The target was a C-type lectin domain-containing protein from Strongyloidea.

Target sequence: MTVYSTCLAFSVYFGTVANQENFADAEDECMRIGGHLPSISNAFENAAVQNAVQKLLGTNFGGKIIIGYSNLMNKGFTWSDGNPSKYTNWAPGEPVTAVGGVAWMDFLTGWWNTAAPLATSHFICALPSHRINC

Starting antibody Fv, with VH and VL each numbered sequentially: VH: QVQLQQSGAELVRPGTSVKVSCKASGYGVTSLGFEWIKQRPGQGLEWIGVIFPYIDKINYNEKFRVKATLTADKSSSTAYMQLSSLTSDDSAVYFCARKNFHYWGQGTLVTVSA VL: DIVMTQAAPSVPVTPGESVSISCRSSKSLKPGSFGYLLFWFLQRPGQSPQVLIYRTSNRFSGVPDRFSGSGSGTAFTLRISRVEAEDVGVYYCMQIYGTLSTFGSGTRLEIK

Structure prediction before any mutation:
């Protein structure tokens, strides 16, 4: 886990390479520590999640991670933390609704693809930055 | 799979302290909290609290805030619970649990006897 | 400060019958994205508790499909279809609300 020196603006990310869960179970684990699966409001935040994955899951990680974006409530895609952002970074040809209702991010490209709700992958948790101590 | 190994039974005198350990091994859960649960003989389960070692966060059931002190050693994946100022009401089996209570230790019997 | 109540301290059952065990919270629980963080555990005599149901209705790995969970708000139910002798023990509900957790009072399942 990494906490940066400024207390005001940064999400704190947490994860391990050993954790692979489906979307709902990953969100439950994040909620237990007071966080959520990451939400992403712009390209800067997309890159911040990619950097956190490298730092937390290792420099040789070349897979995909679960992000907090899903259509599991059947009301269009929404962020599990309630972020109202409409920003997306879908890979070409995505989203593919026949595949499923959750979003994964490719660590290397930063592009998102849909995945089946019960498919498992690695994940990180985002904790609110206003809750960290300086 | 996650395995939780707790320290052995304790027979202790009133007014003293005792420290129970819970060592995690296996796959995939090093980042989660250690939950502590009390069960007196023939009684139900009481949640004591949780320690999240990697974010330095502890949440107590208010009933146990003075009685119990939760600590952890990240390098050994071991959590500790110290019970202070022991009385007969503290005689119980104490469990640790992880991954939102999906995995439980075997329990540690603490007997407080004069 | 949520209190979880299981109104029946024990329930006698004949093997082969179905049974329901109730759990109520003192406040309406807040669901996560995919349901309430409401759990059911079985503690067999002399053993640690084991999880049966997580997030209200999801069976843990290896739990037979005759166990099912349901509920919302303040009222939750564990249903056991066709009870077997090995189902004897004490059943606890438990909730997570934020970072705090609360167990129910427990319901002992007894064979008649």
């Amino acid at each position: 886990m990494t906490v940066y020196s400024t207390c005001l603006a940064f999400s704190v990310y947490f994860g391990t390479v050993a954790n692979q869960e489906n979307f709902a179970d990953a969100e439950d684990e994040c909620m237990r520590i007071g966080g959520h699966l990451p939400s992403i409001s712009n390209a800067f935040e997309n890159a911040a999640v990619q950097n956190a994955v490298q730092k937390l899951l290792g420099t040789n990680f070349g897979g995909k991670i679960i992000i907090g974006y899903s259509n599991l409530m059947n009301k269009g895609f929404t962020w599990s933390d309630g972020n109202p952002s409409k920003y997306t970074n879908w890979a070409p040809g995505e989203p593919v609704t026949a595949v499923g209702g959750v979003a994964w991010m490719d660590f290397l490209t930063g592009w998102w693809n849909t995945a089946a709700p019960l498919a498992t992958s690695h994940f990180i948790c985002a904790l609110p930055s206003h809750r960290i101590n300086c | 799979q996650v395995q939780l190994q707790q320290s052995g039974a304790e027979l202790v005198r009133p007014g003293t302290s005792v420290k129970v350990s819970c060592k995690a091994s296996g796959y995939g859960v090093t980042s989660l909290g250690f939950e502590w649960i009390k069960q007196r003989p023939g009684q139900g389960l009481e949640w004591i609290g949780v320690i999240f070692p990697y974010i330095d966060k502890i949440n107590y059931n208010e009933k146990f805030r003075v009685k119990a002190t939760l600590t952890a050693d990240k390098s050994s994946s071991t959590a500790y619970m110290q019970l202070s100022s022991l009385t007969s009401d503290d005689s119980a089996v104490y469990f640790c649990a992880r991954k939102n209570f999906h995995y439980w230790g075997q329990g540690t019997l603490v007997t407080v006897s004069a | 400060d949520i209190v979880m109540t299981q109104a029946a301290p024990s329930v006698p059952v004949t093997p082969g019958e179905s049974v329901s065990i109730s759990c109520r919270s003192s406040k309406s629980l807040k669901p996560g994205s995919f349901g309430y963080l409401l759990f059911w555990f079985l503690q067999r005599p002399g053993q640690s508790p084991q999880v049966l149901i997580y997030r209200t209705s999801n069976r843990f790995s290896g739990v037979p499909d005759r166990f099912s969970g349901s509920g919302s708000g303040t009222a939750f139910t564990l249903r056991i279809s066709r009870v077997e002798a090995e189902d004897v023990g004490v059943y606890y509900c438990m909730q997570i609300y934020g970072t705090l957790s609360t167990f129910g009072s427990g319901t002992r399942l007894e064979i008649k």

Every structure and outcome here reflects a computed view of the interface, not a laboratory measurement.

The first mutant was VL G32T + T99D. VL G32 had grazed target M31, and the backbone of VL T99 had hydrogen-bonded to target R32. Relative to the starting design, which served as the reference, the pair made the predicted interaction neither stronger nor weaker, and it was dropped. The threonine rested against target M31, while the aspartate kept no steady contact, so a gain and a loss may have cancelled.

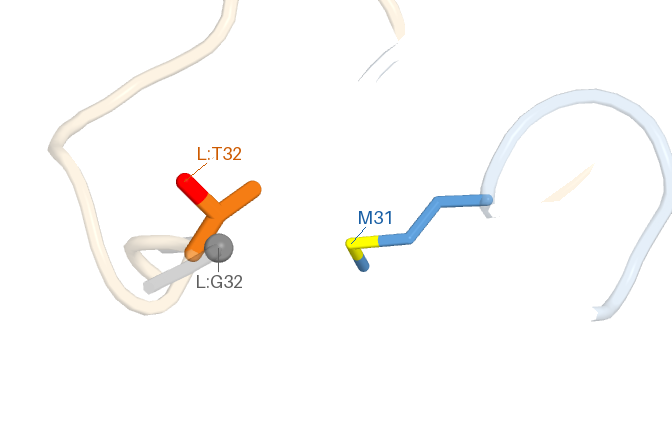
VL G32T beside target M31, with the old side chain in gray, the new one in orange and the target in blue. Throughout, dashed lines are the polar contacts of just the one model drawn; the text counts only contacts that most of the models share.

In VH Y54N + N100L, the tyrosine had lacked a steady partner, and VH N100 had lain against target R32. The predicted verdict was improved binding, and this mutant became the reference. VH L100 spanned D28, E29 and R32 on a target helix, while VH N54 only brushed target F14 and T16. VH L32 also reached target I33, and VL R55 lost its hydrogen bond to the backbone of target A24. Leucine plausibly suited the carbon stretches of the charged helix side chains, though this mutant did not separate the substitutions.

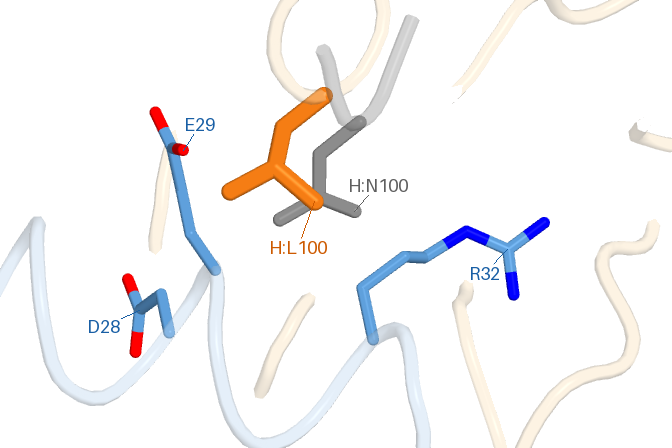
VH N100L with target D28, E29 and R32.

VL S101Y replaced a serine that had hydrogen-bonded to target R32. Taken alone, it was predicted to bind far less tightly than the reference. No reliable bound arrangement emerged; the ring may have been too large for the space beside the arginine.

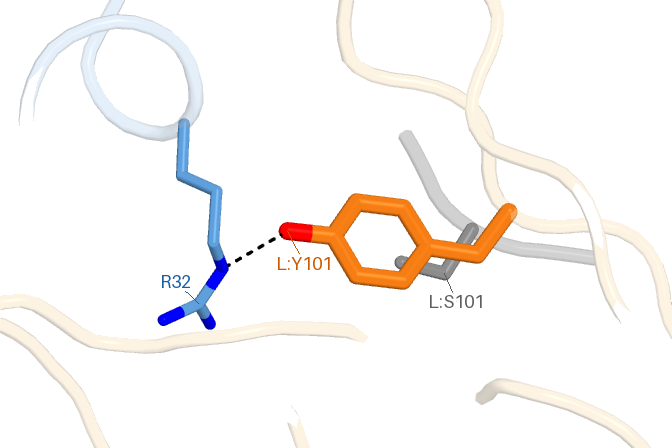
VL S101Y with target R32.

VH I55L + L100F changed an isoleucine touching target F14 and I33, and the leucine across target D28, E29 and R32. The bottom line was poorer predicted binding. Both new residues kept those partners, but VH L32 lost target I33, and VL S33 lost a hydrogen bond to the backbone of target S80. The altered shapes may have shifted the fit, and neither substitution could be blamed alone.

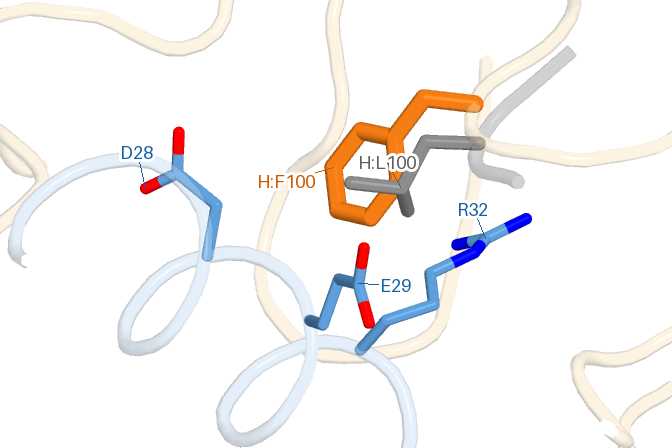
VH L100F with target D28, E29 and R32.

VL S101N exchanged the serine bonded to target R32 for another polar residue. With it present, the binder's modelled hold loosened greatly. Asparagine still hydrogen-bonded to that arginine, although VH I55 lost target I33. The contacts hardly explained so large a drop, but together with the tyrosine result it suggested room for only a small side chain.

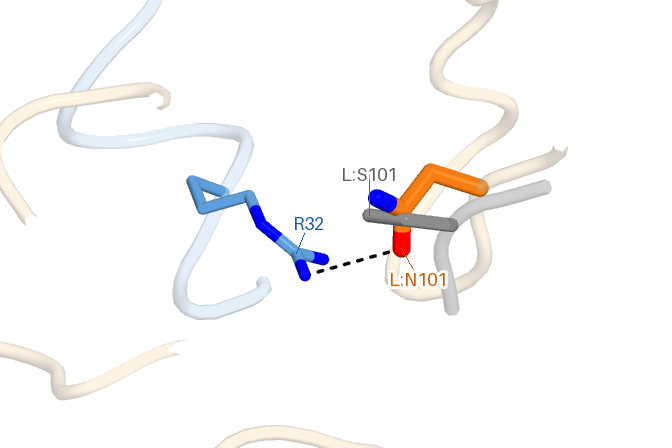
VL S101N with target R32.

VH I55W + VL R55F altered the isoleucine on target F14 and I33, and an arginine that had touched target A24 and formed salt bridges with D25 and D28. After these substitutions, the expected affinity was far lower. The binder could not be placed with confidence. Crowding by tryptophan, loss of the positive charge, or both could have been responsible.

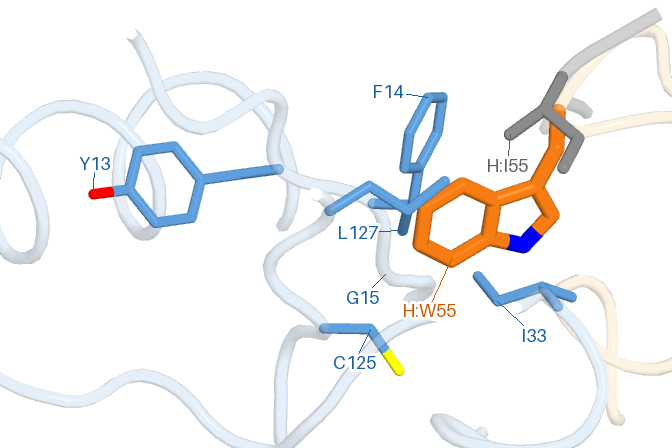
VH I55W laid onto the earlier design's pose, among target Y13, F14, G15, I33, C125 and L127.

VL G98L replaced a CDR-L3 glycine that had only skimmed target M31 and R32. Relative to the reference, it made the predicted interaction stronger and was carried forward. The leucine had no steady target contact, so the contacts did not explain the gain. One possibility was that it stiffened the loop.

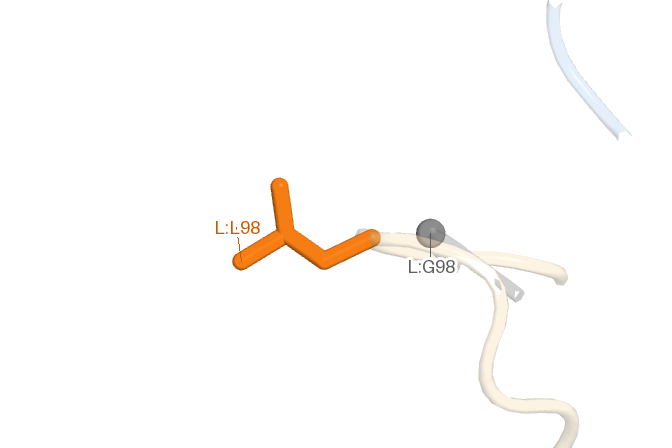
VL G98L, with no target residue close enough to be drawn.

VL R55L removed the arginine that had lain against target A24 and D28 and paired with the charges of D25 and D28. The computed verdict was sharply reduced binding. Leucine touched only target D28; elsewhere, VH V50 met target R32 and VH T30 lost target N19. The likeliest cause was that two neighbouring acids were left without their positive partner.

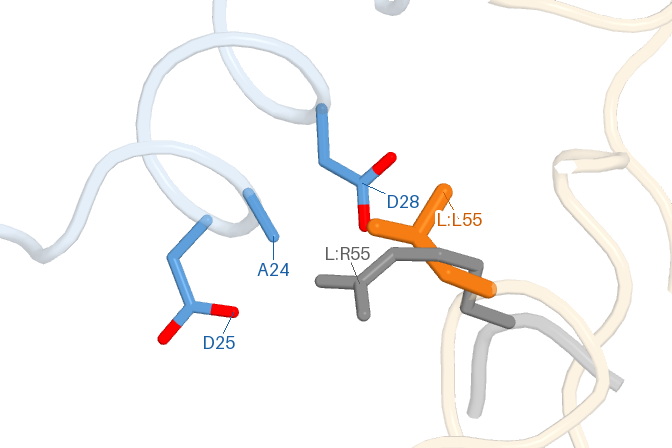
VL R55L with target A24, D25 and D28.

VL S33Y changed a CDR-L1 serine that had hydrogen-bonded to the backbone of target S80. Taken alone, it was predicted to bind more tightly, and it became the reference. Tyrosine nestled against target F23, M73, W79 and S80, and hydrogen-bonded to target T78 and to both the side chain and backbone of S70. VL F34 lost target E27. The ring probably filled a surface beyond the reach of serine, while its hydroxyl found polar partners.

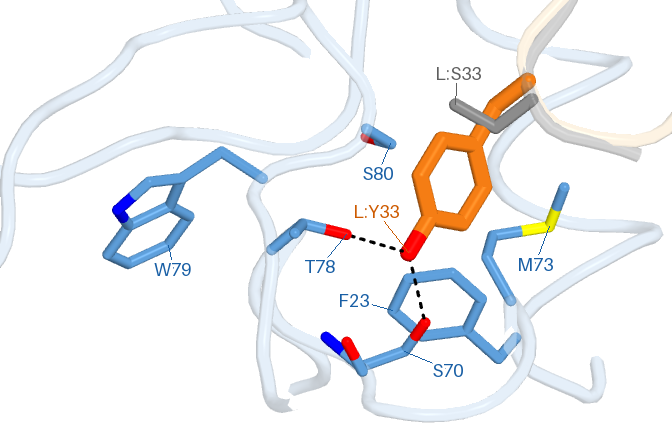
VL S33Y with target F23, S70, M73, T78, W79 and S80.

VL Y33L replaced that tyrosine, which had engaged target F23 and the loop residues between S70 and S80. The bottom line was weaker predicted binding. Leucine kept only target M73 and S80 and made no hydrogen bonds, and VL F34 lost a contact with target M73. Hydrophobic character alone seemed insufficient here.

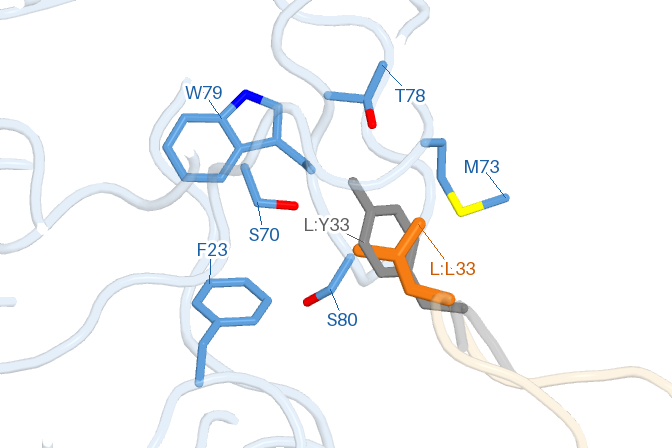
VL Y33L with target F23, S70, M73, T78, W79 and S80.

VH N54Y restored the starting residue where asparagine had just grazed target T16. With tyrosine present, the modelled hold stayed about the same, and the reference kept asparagine. The ring leaned on target T16 without evident benefit. This pointed to VH N100L as the source of the earlier paired gain.

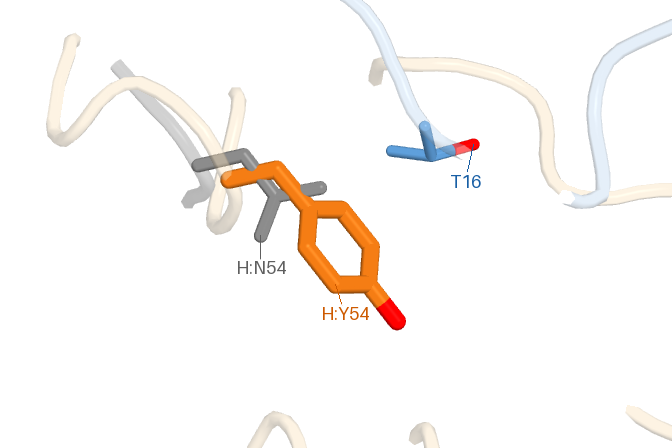
VH N54Y with target T16.

VH N54L + VL Y33S changed the asparagine near target T16 and the tyrosine bonded to target S70 and T78. After both substitutions, the predicted affinity was lower. VH L54 had no steady partner, and VL S33 reached only target S80. VL F34 regained target E27 but lost M73. Since VL S33Y had helped on its own, its reversal probably accounted for the decline.

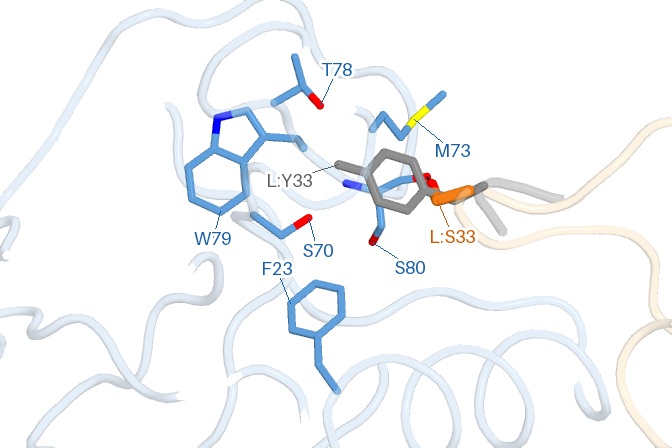
VL Y33S with target F23, S70, M73, T78, W79 and S80.

VH Y27H altered a CDR-H1 tyrosine that had made no lasting target contact. Relative to the reference, it left the predicted interaction about as strong, and it was not kept. Histidine also found no steady partner, consistent with a position outside the core interface.

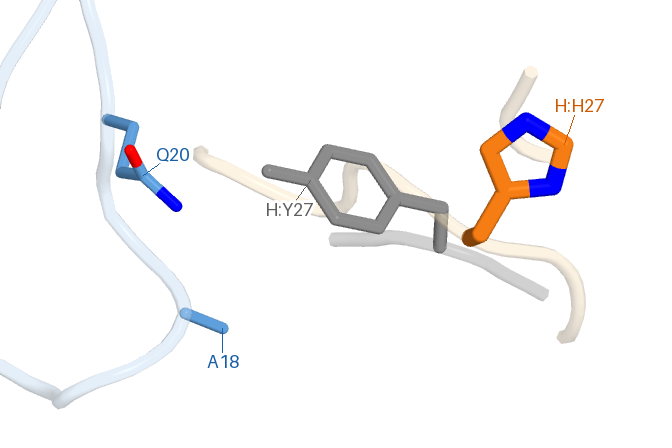
VH Y27H with target A18 and Q20.

VL Y33K put a flexible, charged chain in place of the ring against target F23, M73, W79 and S80. The predicted verdict was reduced binding. Lysine hydrogen-bonded to target S70 and T78 and touched S80, but missed F23, M73 and W79, and VL F34 again lost target M73. Polar contacts apparently could not make up for the missing ring.

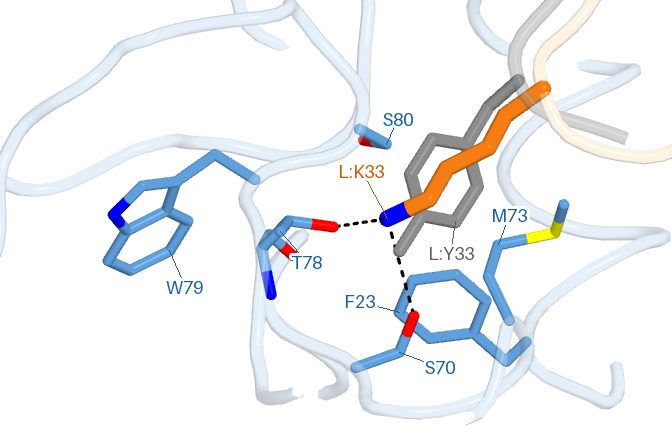
VL Y33K with target F23, S70, M73, T78, W79 and S80.

VH Y27F + VL Y54G changed the unengaged CDR-H1 tyrosine and a framework tyrosine that had lightly touched target D25. Taken together, they were predicted to give looser binding than the reference. VH F27 brushed target A18 and N19, and VL G54 made no steady contact. Glycine may have deprived the adjacent VL R55 of support, but neither substitution was tested alone.

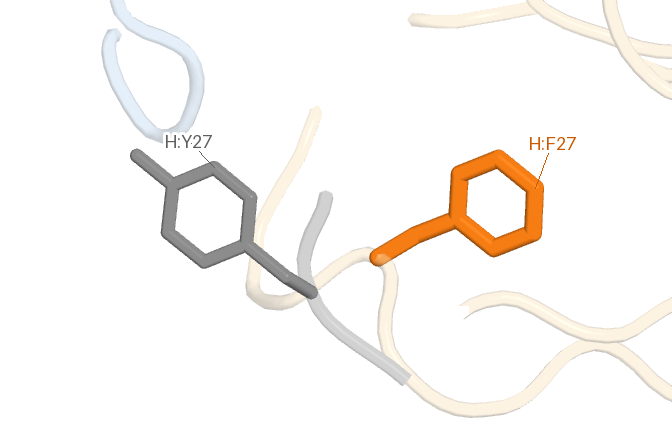
VH Y27F, with the old binder laid onto the new pose and no target residue close enough to be drawn.

The best design overall carried VH Y54N + N100L and VL S33Y + G98L. It was predicted to bind far better than the start, with a confidently modelled interface.

Final sequence: VH: QVQLQQSGAELVRPGTSVKVSCKASGYGVTSLGFEWIKQRPGQGLEWIGVIFPNIDKINYNEKFRVKATLTADKSSSTAYMQLSSLTSDDSAVYFCARKLFHYWGQGTLVTVSA VL: DIVMTQAAPSVPVTPGESVSISCRSSKSLKPGYFGYLLFWFLQRPGQSPQVLIYRTSNRFSGVPDRFSGSGSGTAFTLRISRVEAEDVGVYYCMQIYLTLSTFGSGTRLEIK

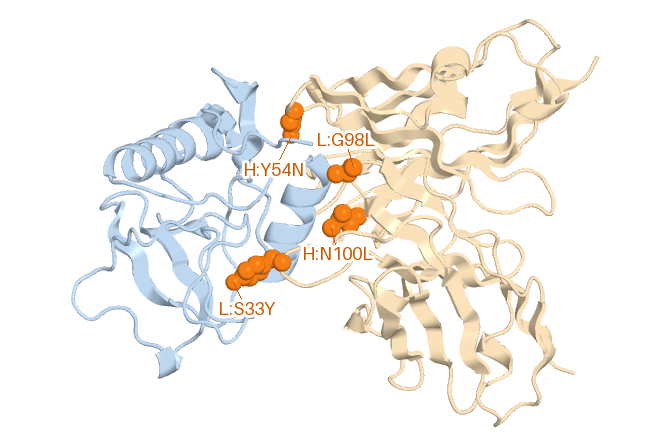
The whole final complex, with the target in pale blue, the binder in pale orange and the side chains that differ from the start as orange spheres.

The predictions favored a binder that surrounded target R32 and matched the nearby acids. VH E35 formed a salt bridge with that arginine, VL S101 and the backbone of VL T99 hydrogen-bonded to it, and VH F52, VH L100 and VL I96 lay against it. Positive charge at VL R55 met target D25 and D28, while VH K99 paired with target E21. Hydrophobic VH L32, F52 and I55 covered target I33, and VL F34 sat on target F23, A24, L72 and M73. Several of these positions were never varied, so their roles rested on modelled contacts alone.

Among the positions tested, the predictions favored arginine at VL 55, a small serine at VL 101, leucine at VH 100, and tyrosine at VL 33, where it offered both an aromatic face and hydrogen bonds. Leucine at VL 98 helped for unclear reasons, and VH 27 and VH 54 each tolerated a single substitution. The predictions argued most strongly against enlarging VL 101 or removing the charge at VL 55, and plainly against leucine, lysine or serine at VL 33. Aromatic bulk at VH 55 or VH 100 and glycine at VL 54 remained suspect, having been tried only in paired substitutions.